The starting design is a 67-residue helical minibinder set against a STAS/SEC14 domain-containing protein from Microscilla.

Target sequence: MLQELFNSDFCTISFNKSQQNIQIAWQTPPVAIENQDFKDSLSQLVLVIEAYQPVSLIINAEYFNFTIEPELQEWYQQNIITKYLEANIKKIGIIKPQDFVTGLSMEQMFKAVVSSGKISLSFFNDIDAVNDWLNEQEIAA

Starting binder: QSPEEQFEELMEFVDRILTKVASFDDEDRDYWYEFFRELFEQFSKDNPELYEEFRERFEEKLEEAFR

Folding the sequences together gives this model.
């Protein structure tokens, strides 16, 4: 099922071999997350993506409580989104954060990716909805 | 969380950024102005009529901060 590849105070990163997806799950850390913690965690995600070549990514942001300011959003575009594209990731499913402002900032951060159409990216309320979306079945007519 | 509580959190975020505004050049001020404006559009997108009072308060905050 899921093989945990990385674990820190801020996130876990796991690989699902049968579905060929990587899941990053943000955690509630003992201390407030800072910009460098976010960058370090995503740098680990990039290394895992490069090693495992997933077809899709699940971002479980339910407990992510960190407002992503514009400078960090730009960094994400230049350093992380580019890596998703280079790895040919086709779908990204995001489980919405409980923190409202964090959720708005994430939607804004992903706006360009969504409008480009290069990656299918959507927000969901829970993991079951993401998994249903990743495993969509065509209904025979 | 109620729309009133969500709006309060958004206003608190604006206030946190405004503690740094003295260090902003014109490009930073334009960037943050548009950033917050887009955030409110996302906040109110599903029912703009419901959020009209919040919009007036939010626009006053931004005008005062970035005029």
């Amino acid at each position: 099922m899921l093989q945990e590849l990385f674990n820190s105070d801020f996130c876990t990163i796991s690989f699902n071999k049968s579905q060929q997806n990587i899941q990053i799950a943000w955690q509630t850390p003992p201390v407030a997350i800072e910009n460098q913690d976010f960058k370090d965690s995503l740098s680990q995600l990039v290394l895992v993506i490069e090693a495992y070549q997933p077809v899709s990514l699940i971002i479980n942001a339910e407990y992510f409580n960190f407002t992503i300011e514009p400078e960090l959003q730009e960094w994400y575009q230049q350093n992380i989104i580019t890596k998703y594209l280079e790895a040919n990731i086709k779908k990204i499913g995001i489980i919405k954060p409980q923190d409202f402002v964090t959720g708005l900032s994430m939607e804004q951060m992903f706006k360009a990716v969504v409008s480009s159409g290069k990656i299918s990216l959507s927000f969901f309320n829970d993991i079951d909805a993401v998994n249903d979306w990743l495993n969509e079945q065509e209904i025979a007519a | 969380q109620s729309p009133e509580e969500q709006f309060e959190e958004l206003m608190e975020f604006v206030d946190r950024i405004l503690t740094k505004v003295a260090s902003f050049d014109d490009e930073d001020r334009d960037y943050w102005y548009e950033f917050f404006r887009e955030l409110f559009e996302q906040f109110s997108k599903d029912n703009p009529e419901l959020y009209e009072e919040f919009r007036e308060r939010f626009e006053e905050k931004l005008e005062e901060a970035f005029r």

The binder presents its first two helices. Its Gln6, Phe13, Leu39, Gln42 and Phe43 cover a largely nonpolar target patch formed by Thr67, Phe100, Val101 and Leu104. Its Tyr31, Trp32 and Phe35 gather around the target's Pro70, while its Lys20 pairs with the target's Glu69. Every structure and change in binding described here is computed, not measured.

## Step 1: E9R and L39Y

Q: Does the E9R/L39Y variant enhance binding to the target?

A: No, it reduces predicted binding. In the starting design, Glu9 on helix 1 sits near the target's like-charged Asp99, and Leu39 on helix 2 rests against target Leu104. Arginine might relieve the repulsion while tyrosine crowds the interface, but no reliable pose emerges to show either effect. The starting design remains the current lead.

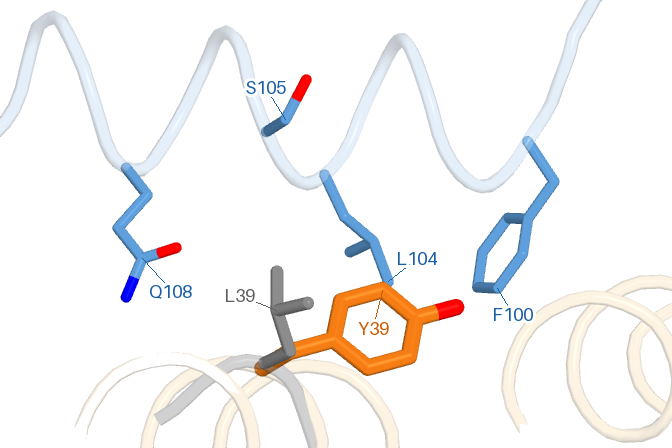
L39Y is overlaid on the earlier pose near target Phe100, Leu104, Ser105 and Gln108, with the old side chain gray, the new one orange and target residues blue. The close-ups each come from a single predicted structure, whose polar contacts are dashed; the text counts only contacts that most of the models share.

## Step 2: E38W and L39W

Q: How do E38W and L39W alter the way the binder recognises the target?

A: Predicted recognition worsens. Glu38 only grazes the target's Gln108 and Lys111, beside Leu39's contact with target Leu104. Adjacent tryptophans may be too bulky here, though the variant's placement is too uncertain to tell.

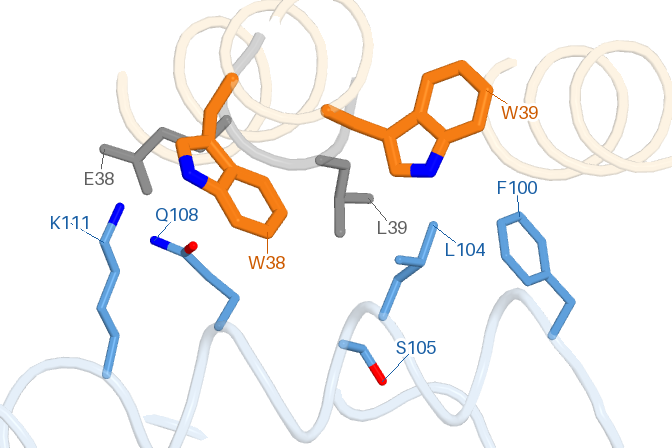
E38W and L39W are shown with target Leu104, Gln108 and Lys111.

## Step 3: Y31R

Q: Would Y31R be considered an affinity-maturing change?

A: Yes, it matures predicted affinity. Tyr31, on helix 2, lies against the target's Pro70 and hydrogen-bonds to its backbone. Arginine gives up that bond, keeps the packing and forms a salt bridge with target Glu71. A long, positive side chain plausibly suits this acidic edge. This variant becomes the current lead.

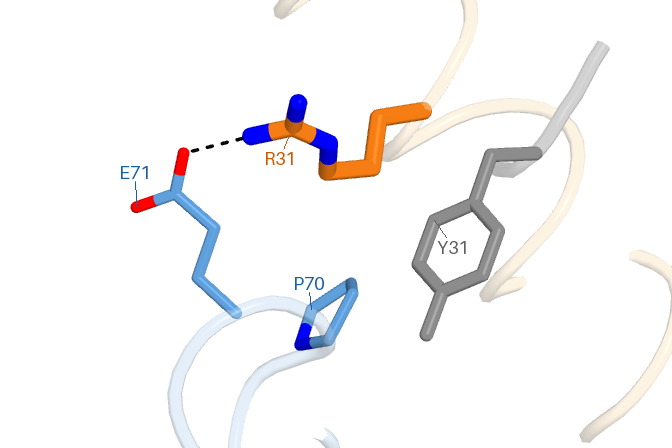
Y31R is shown with target Pro70 and Glu71.

## Step 4: Q6G and L10F

Q: Do Q6G and L10F enhance binding?

A: No, modelled binding falls. On helix 1, glycine gives up most of Gln6's contact with the target's Phe100. Leu10 only brushes target Val101, whereas Phe10 reaches target Leu104, and binder Glu41 gains a salt bridge to target Lys111. Lost packing or glycine's poor helix propensity may outweigh these additions.

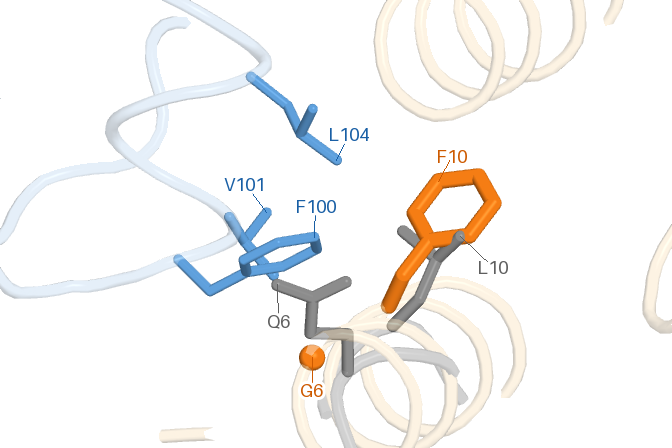
Q6G and L10F are shown with target Phe100, Val101 and Leu104.

## Step 5: L10F and F43Y

Q: How do L10F and F43Y affect recognition?

A: Computed recognition becomes much worse, and the binder has no dependable pose. In the current lead, Leu10 skims the target's Val101 and Phe43, on helix 2, meets target Phe100. Enlarging both could overfill this nonpolar patch, but their effects cannot be separated.

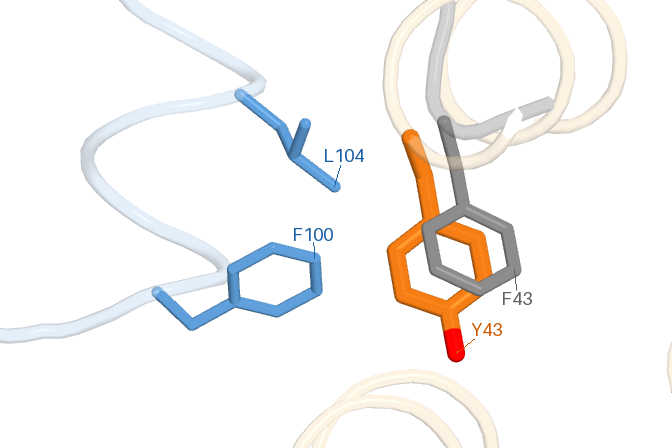
F43Y is shown with target Phe100 and Leu104.

## Step 6: F35H and L39I

Q: Would F35H with L39I mature affinity?

A: No, it severely erodes predicted affinity. Phe35, on helix 2, spans the target's Pro70 and Gln108, and Leu39 covers target Leu104. Histidine is smaller and more polar than phenylalanine, and isoleucine branches closer to the backbone than leucine. Either could spoil the fit, but no trustworthy pose shows how.

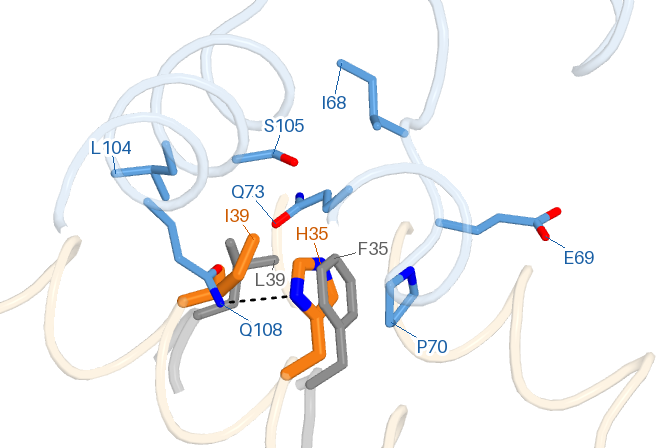
F35H and L39I are shown with target Pro70, Leu104 and Gln108.

## Step 7: E38K and F43L

Q: Does the E38K/F43L variant enhance binding?

A: No, predicted binding drops sharply. In the current lead, Glu38 hydrogen-bonds to the target's Gln108 and Phe43 contacts target Phe100. The mutations bring positive charge near target Lys111 and remove an aromatic ring. Repulsion is a possible cause, but the variant cannot be placed with confidence.

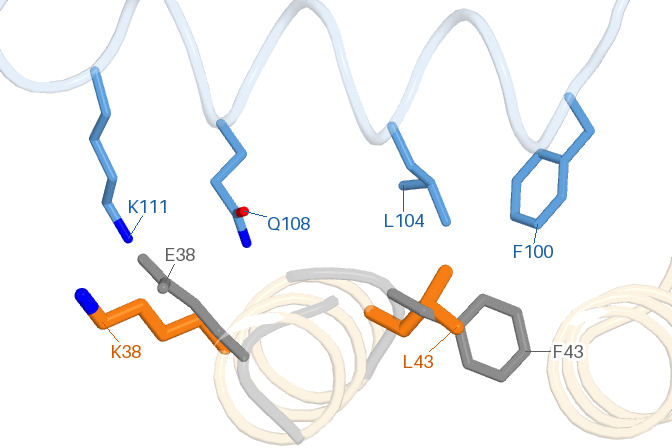
E38K and F43L are shown with target Phe100, Gln108 and Lys111.

## Step 8: E9L and F13H

Q: What do E9L and F13H do to recognition?

A: Modelled recognition worsens. Leu9 removes the like charge near the target's Asp99 but hardly reaches target Phe100 and Val101. His13 keeps Phe13's packing on target Thr67 and Val101 and adds a hydrogen bond to Thr67. These contacts do not explain the loss, though burying a more polar ring may carry a cost.

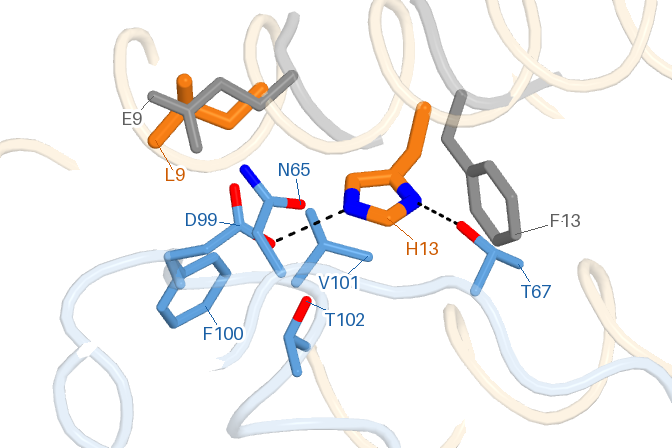
E9L and F13H are shown with target Thr67, Asp99, Phe100 and Val101.

## Step 9: F13Y and W32Y

Q: Would F13Y with W32Y count as affinity-maturing?

A: Yes, predicted affinity rises greatly. Both positions keep their packing and gain hydrogen bonds: Tyr13 to the target's Glu69, and Tyr32, on helix 2, to target Glu69 and Glu71. Tyrosine offers a ring for nonpolar surfaces and a hydroxyl for carboxylates, which seems to suit this region. Binder Leu39 also reaches target Ser105, while Arg31 loses its salt bridge. Both mutations enter the current lead.

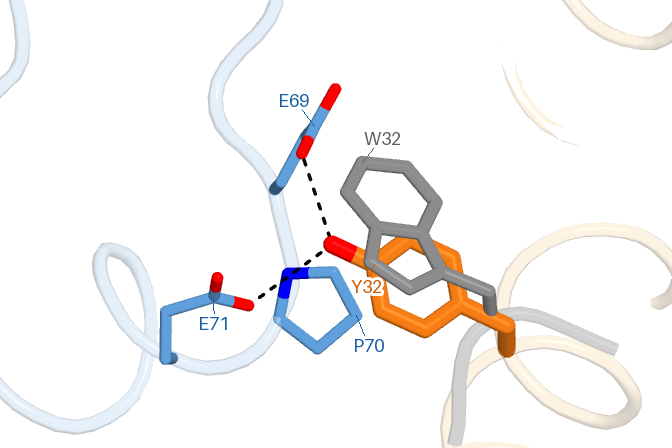
W32Y is shown with target Glu69, Pro70 and Glu71.

## Step 10: F35I and E38M

Q: Do F35I and E38M enhance binding?

A: No, they greatly reduce computed binding, and the binder shifts. Phe35 contacts the target's Glu69 and Pro70, but Ile35 keeps only Glu69. Met38 spreads across target Glu69, Pro70 and Gln108 without Glu38's hydrogen bond to Gln108, and binder Tyr13 lets go of Glu69. The ring at position 35 may help hold the pose in place.

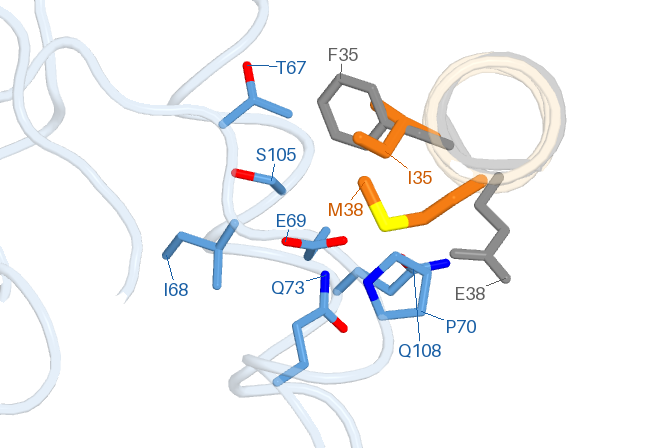
F35I and E38M are shown near target Glu69, Pro70 and Gln108, with the old binder overlaid on the new pose.

## Step 11: Q42I

Q: How does Q42I alter recognition?

A: Predicted recognition improves. Gln42, on helix 2, touches the target's Leu104 and hydrogen-bonds to target Glu107. Isoleucine loses that bond but packs against both residues and target Gln108. Nonpolar cover here appears to be worth more than the polar link. Binder Lys20 also regains its salt bridge to target Glu69, and Phe35 its backbone hydrogen bond to target Gln108. Q42I joins the current lead.

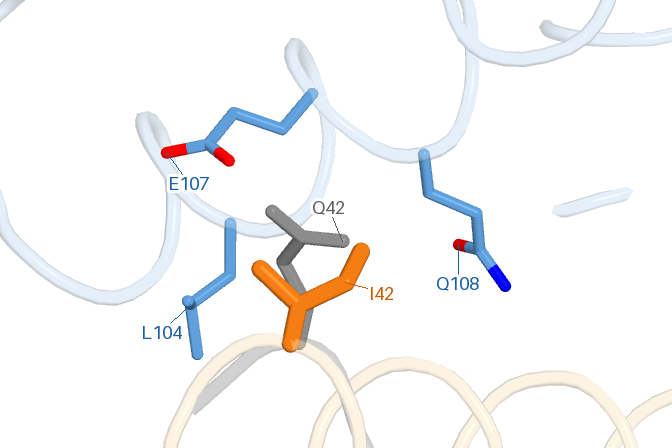
Q42I is shown with target Leu104, Glu107 and Gln108.

## Step 12: L10P

Q: Is L10P an affinity-maturing change?

A: No, expected affinity falls steeply. Leu10 now rests on the target's Leu104. Proline lacks a backbone amide hydrogen and probably distorts helix 1 as well as removing that contact. No credible pose remains.

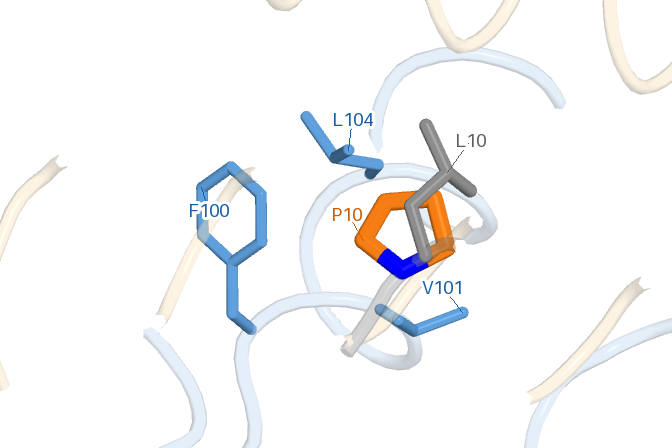
L10P is shown with target Phe100, Val101 and Leu104.

## Step 13: R31S

Q: Does R31S enhance binding?

A: No, predicted binding is essentially unaltered. In the current lead, Arg31 touches the target's Pro70 without a salt bridge, and serine keeps that contact. The positive charge therefore seems dispensable in this setting. Arg31 stays.

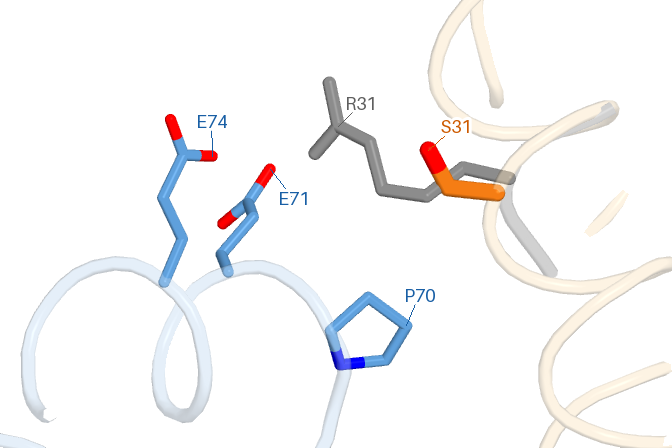
R31S is shown with target Pro70, Glu71 and Glu74.

## Step 14: I17Y

Q: How does I17Y change recognition?

A: Computed recognition worsens. Ile17, on helix 1, scarcely reaches the target's Glu69. Tyrosine packs against it, but that glutamate loses its hydrogen bond with binder Tyr13, its salt bridge with Lys20 and its packing with Tyr32. The added ring appears to displace better partners.

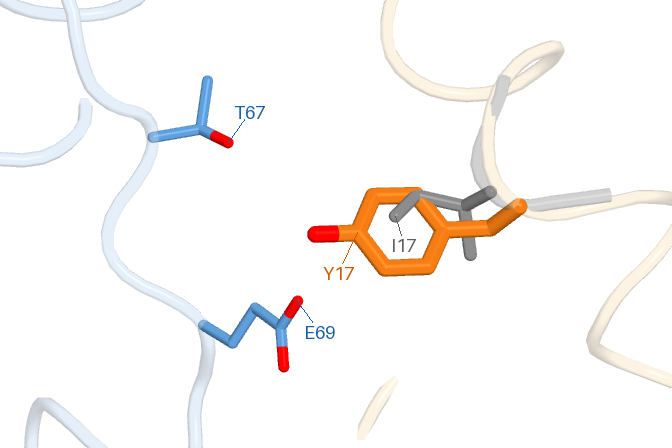
I17Y is shown with target Thr67 and Glu69.

## Step 15: K20R and L62A

Q: Would K20R with L62A mature affinity?

A: No, it erodes modelled affinity. Arg20, on helix 1, keeps lysine's salt bridge to the target's Glu69, though binder Phe35 loses its backbone hydrogen bond to target Gln108. Position 62, on helix 3, has no lasting target contact with either side chain, so any harm from alanine is probably indirect, perhaps through a looser binder core.

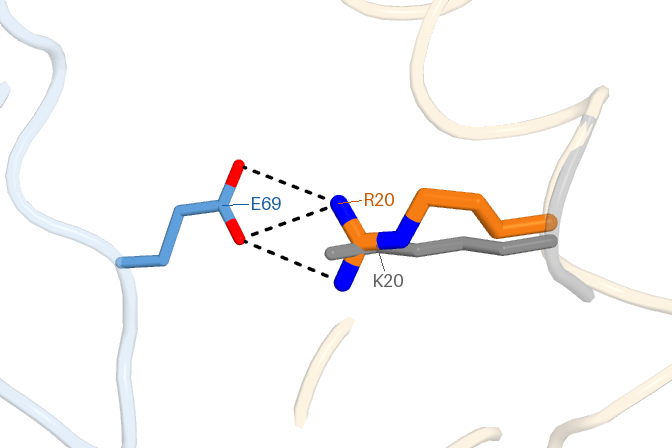
K20R is shown with target Glu69.

## Step 16: Y13F

Q: Does Y13F enhance binding?

A: No, computed binding stays about the same. Phenylalanine loses the hydrogen bond to the target's Glu69 but still covers target Thr67 and Val101, while binder Ile17 moves against Glu69. The hydroxyl seems optional, suggesting that W32Y supplies much of the gain in step 9. The current lead keeps Tyr13.

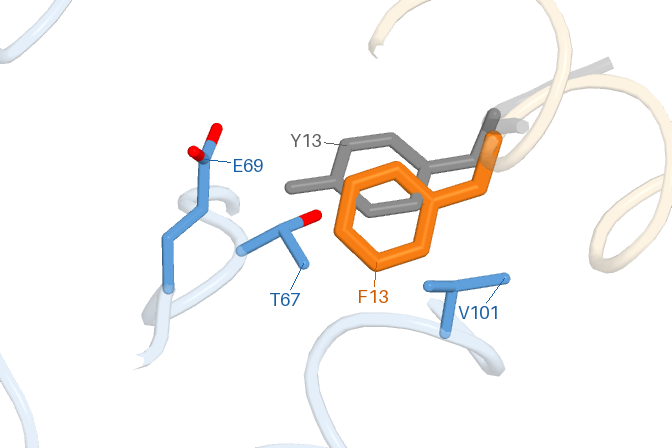
Y13F is shown with target Thr67, Glu69 and Val101.

## Step 17: K20R and E38G

Q: How do K20R and E38G alter recognition?

A: Predicted recognition improves. Arg20 again preserves the salt bridge to the target's Glu69, while Gly38 gives up Glu38's hydrogen bond to target Gln108. Binder Leu10 gains contact with target Val101 and Phe35 with target Ile68, though Tyr13 loses its bond to Glu69. Removing a side chain may let the helices settle differently, but neither mutation is tested alone. Both enter the current lead.

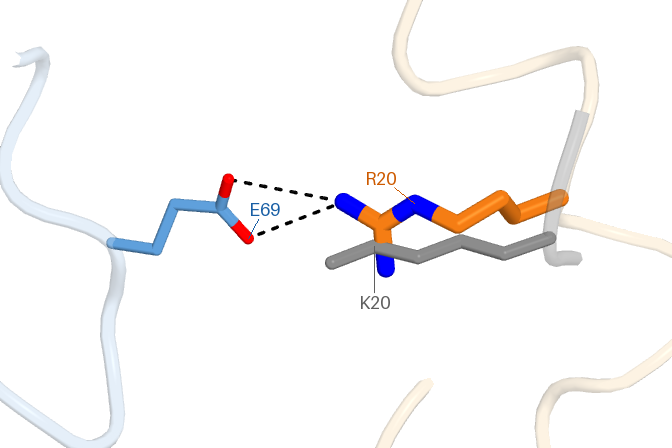
K20R is shown with target Glu69.

## Step 18: F43A

Q: Would F43A be considered affinity-maturing?

A: No, predicted affinity stays roughly flat. Alanine still touches the target's Phe100 and Leu104, as Phe43 does. The ring appears unnecessary here, so its loss alone is a doubtful explanation for step 7. Phe43 is retained.

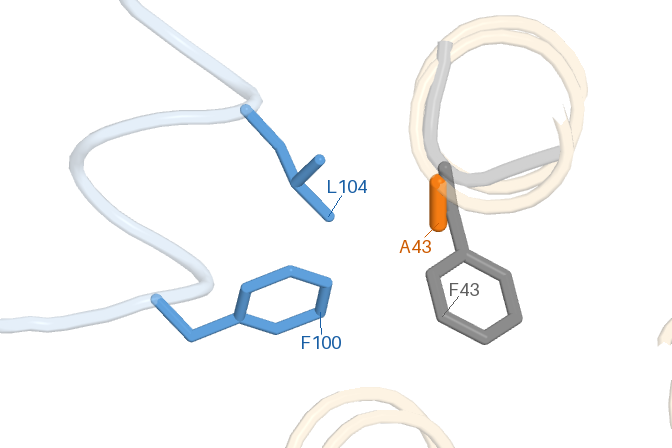
F43A is shown with target Phe100 and Leu104.

## What the target wants

The best design comes from step 17. It carries F13Y, K20R, Y31R, W32Y, E38G and Q42I, and is predicted to bind far better than the start.

Final binder: QSPEEQFEELMEYVDRILTRVASFDDEDRDRYYEFFRGLFEIFSKDNPELYEEFRERFEEKLEEAFR

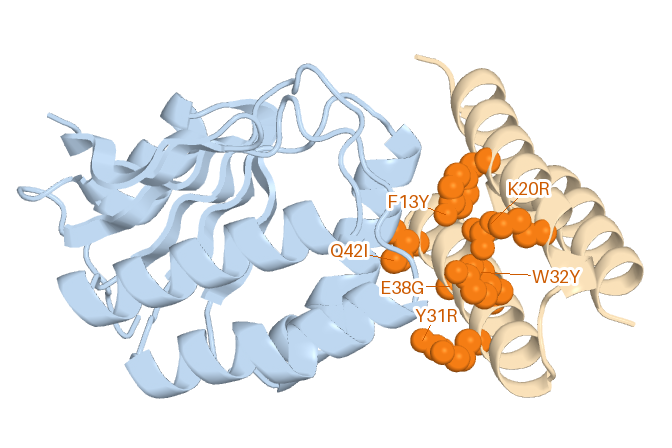
The final complex shows the target in pale blue, the binder in pale orange and the side chains that differ from the start as orange spheres.

The predictions favor nonpolar cover over the target's Val101 and Leu104, supplied by binder Leu10, Leu39, Ile42 and a phenylalanine or tyrosine at 13. Around target Glu69 and Pro70, they favor binder Phe35 for packing, Tyr32 for packing and hydrogen bonding, and a positive residue at 20. In the final model, binder Arg31 and Lys45 also pair with target Glu74 and Glu107.

Some binder positions look forgiving: 31 accepts serine, 43 accepts alanine, and 38 can be glycine alongside Arg20. The predictions argue against proline at 10 and a bulky ring at 17. Every replacement of Phe35 or Leu39 also fares worse, although always in company with another mutation. Above all, the models favor preserving the existing fit, since a new contact can displace several useful ones.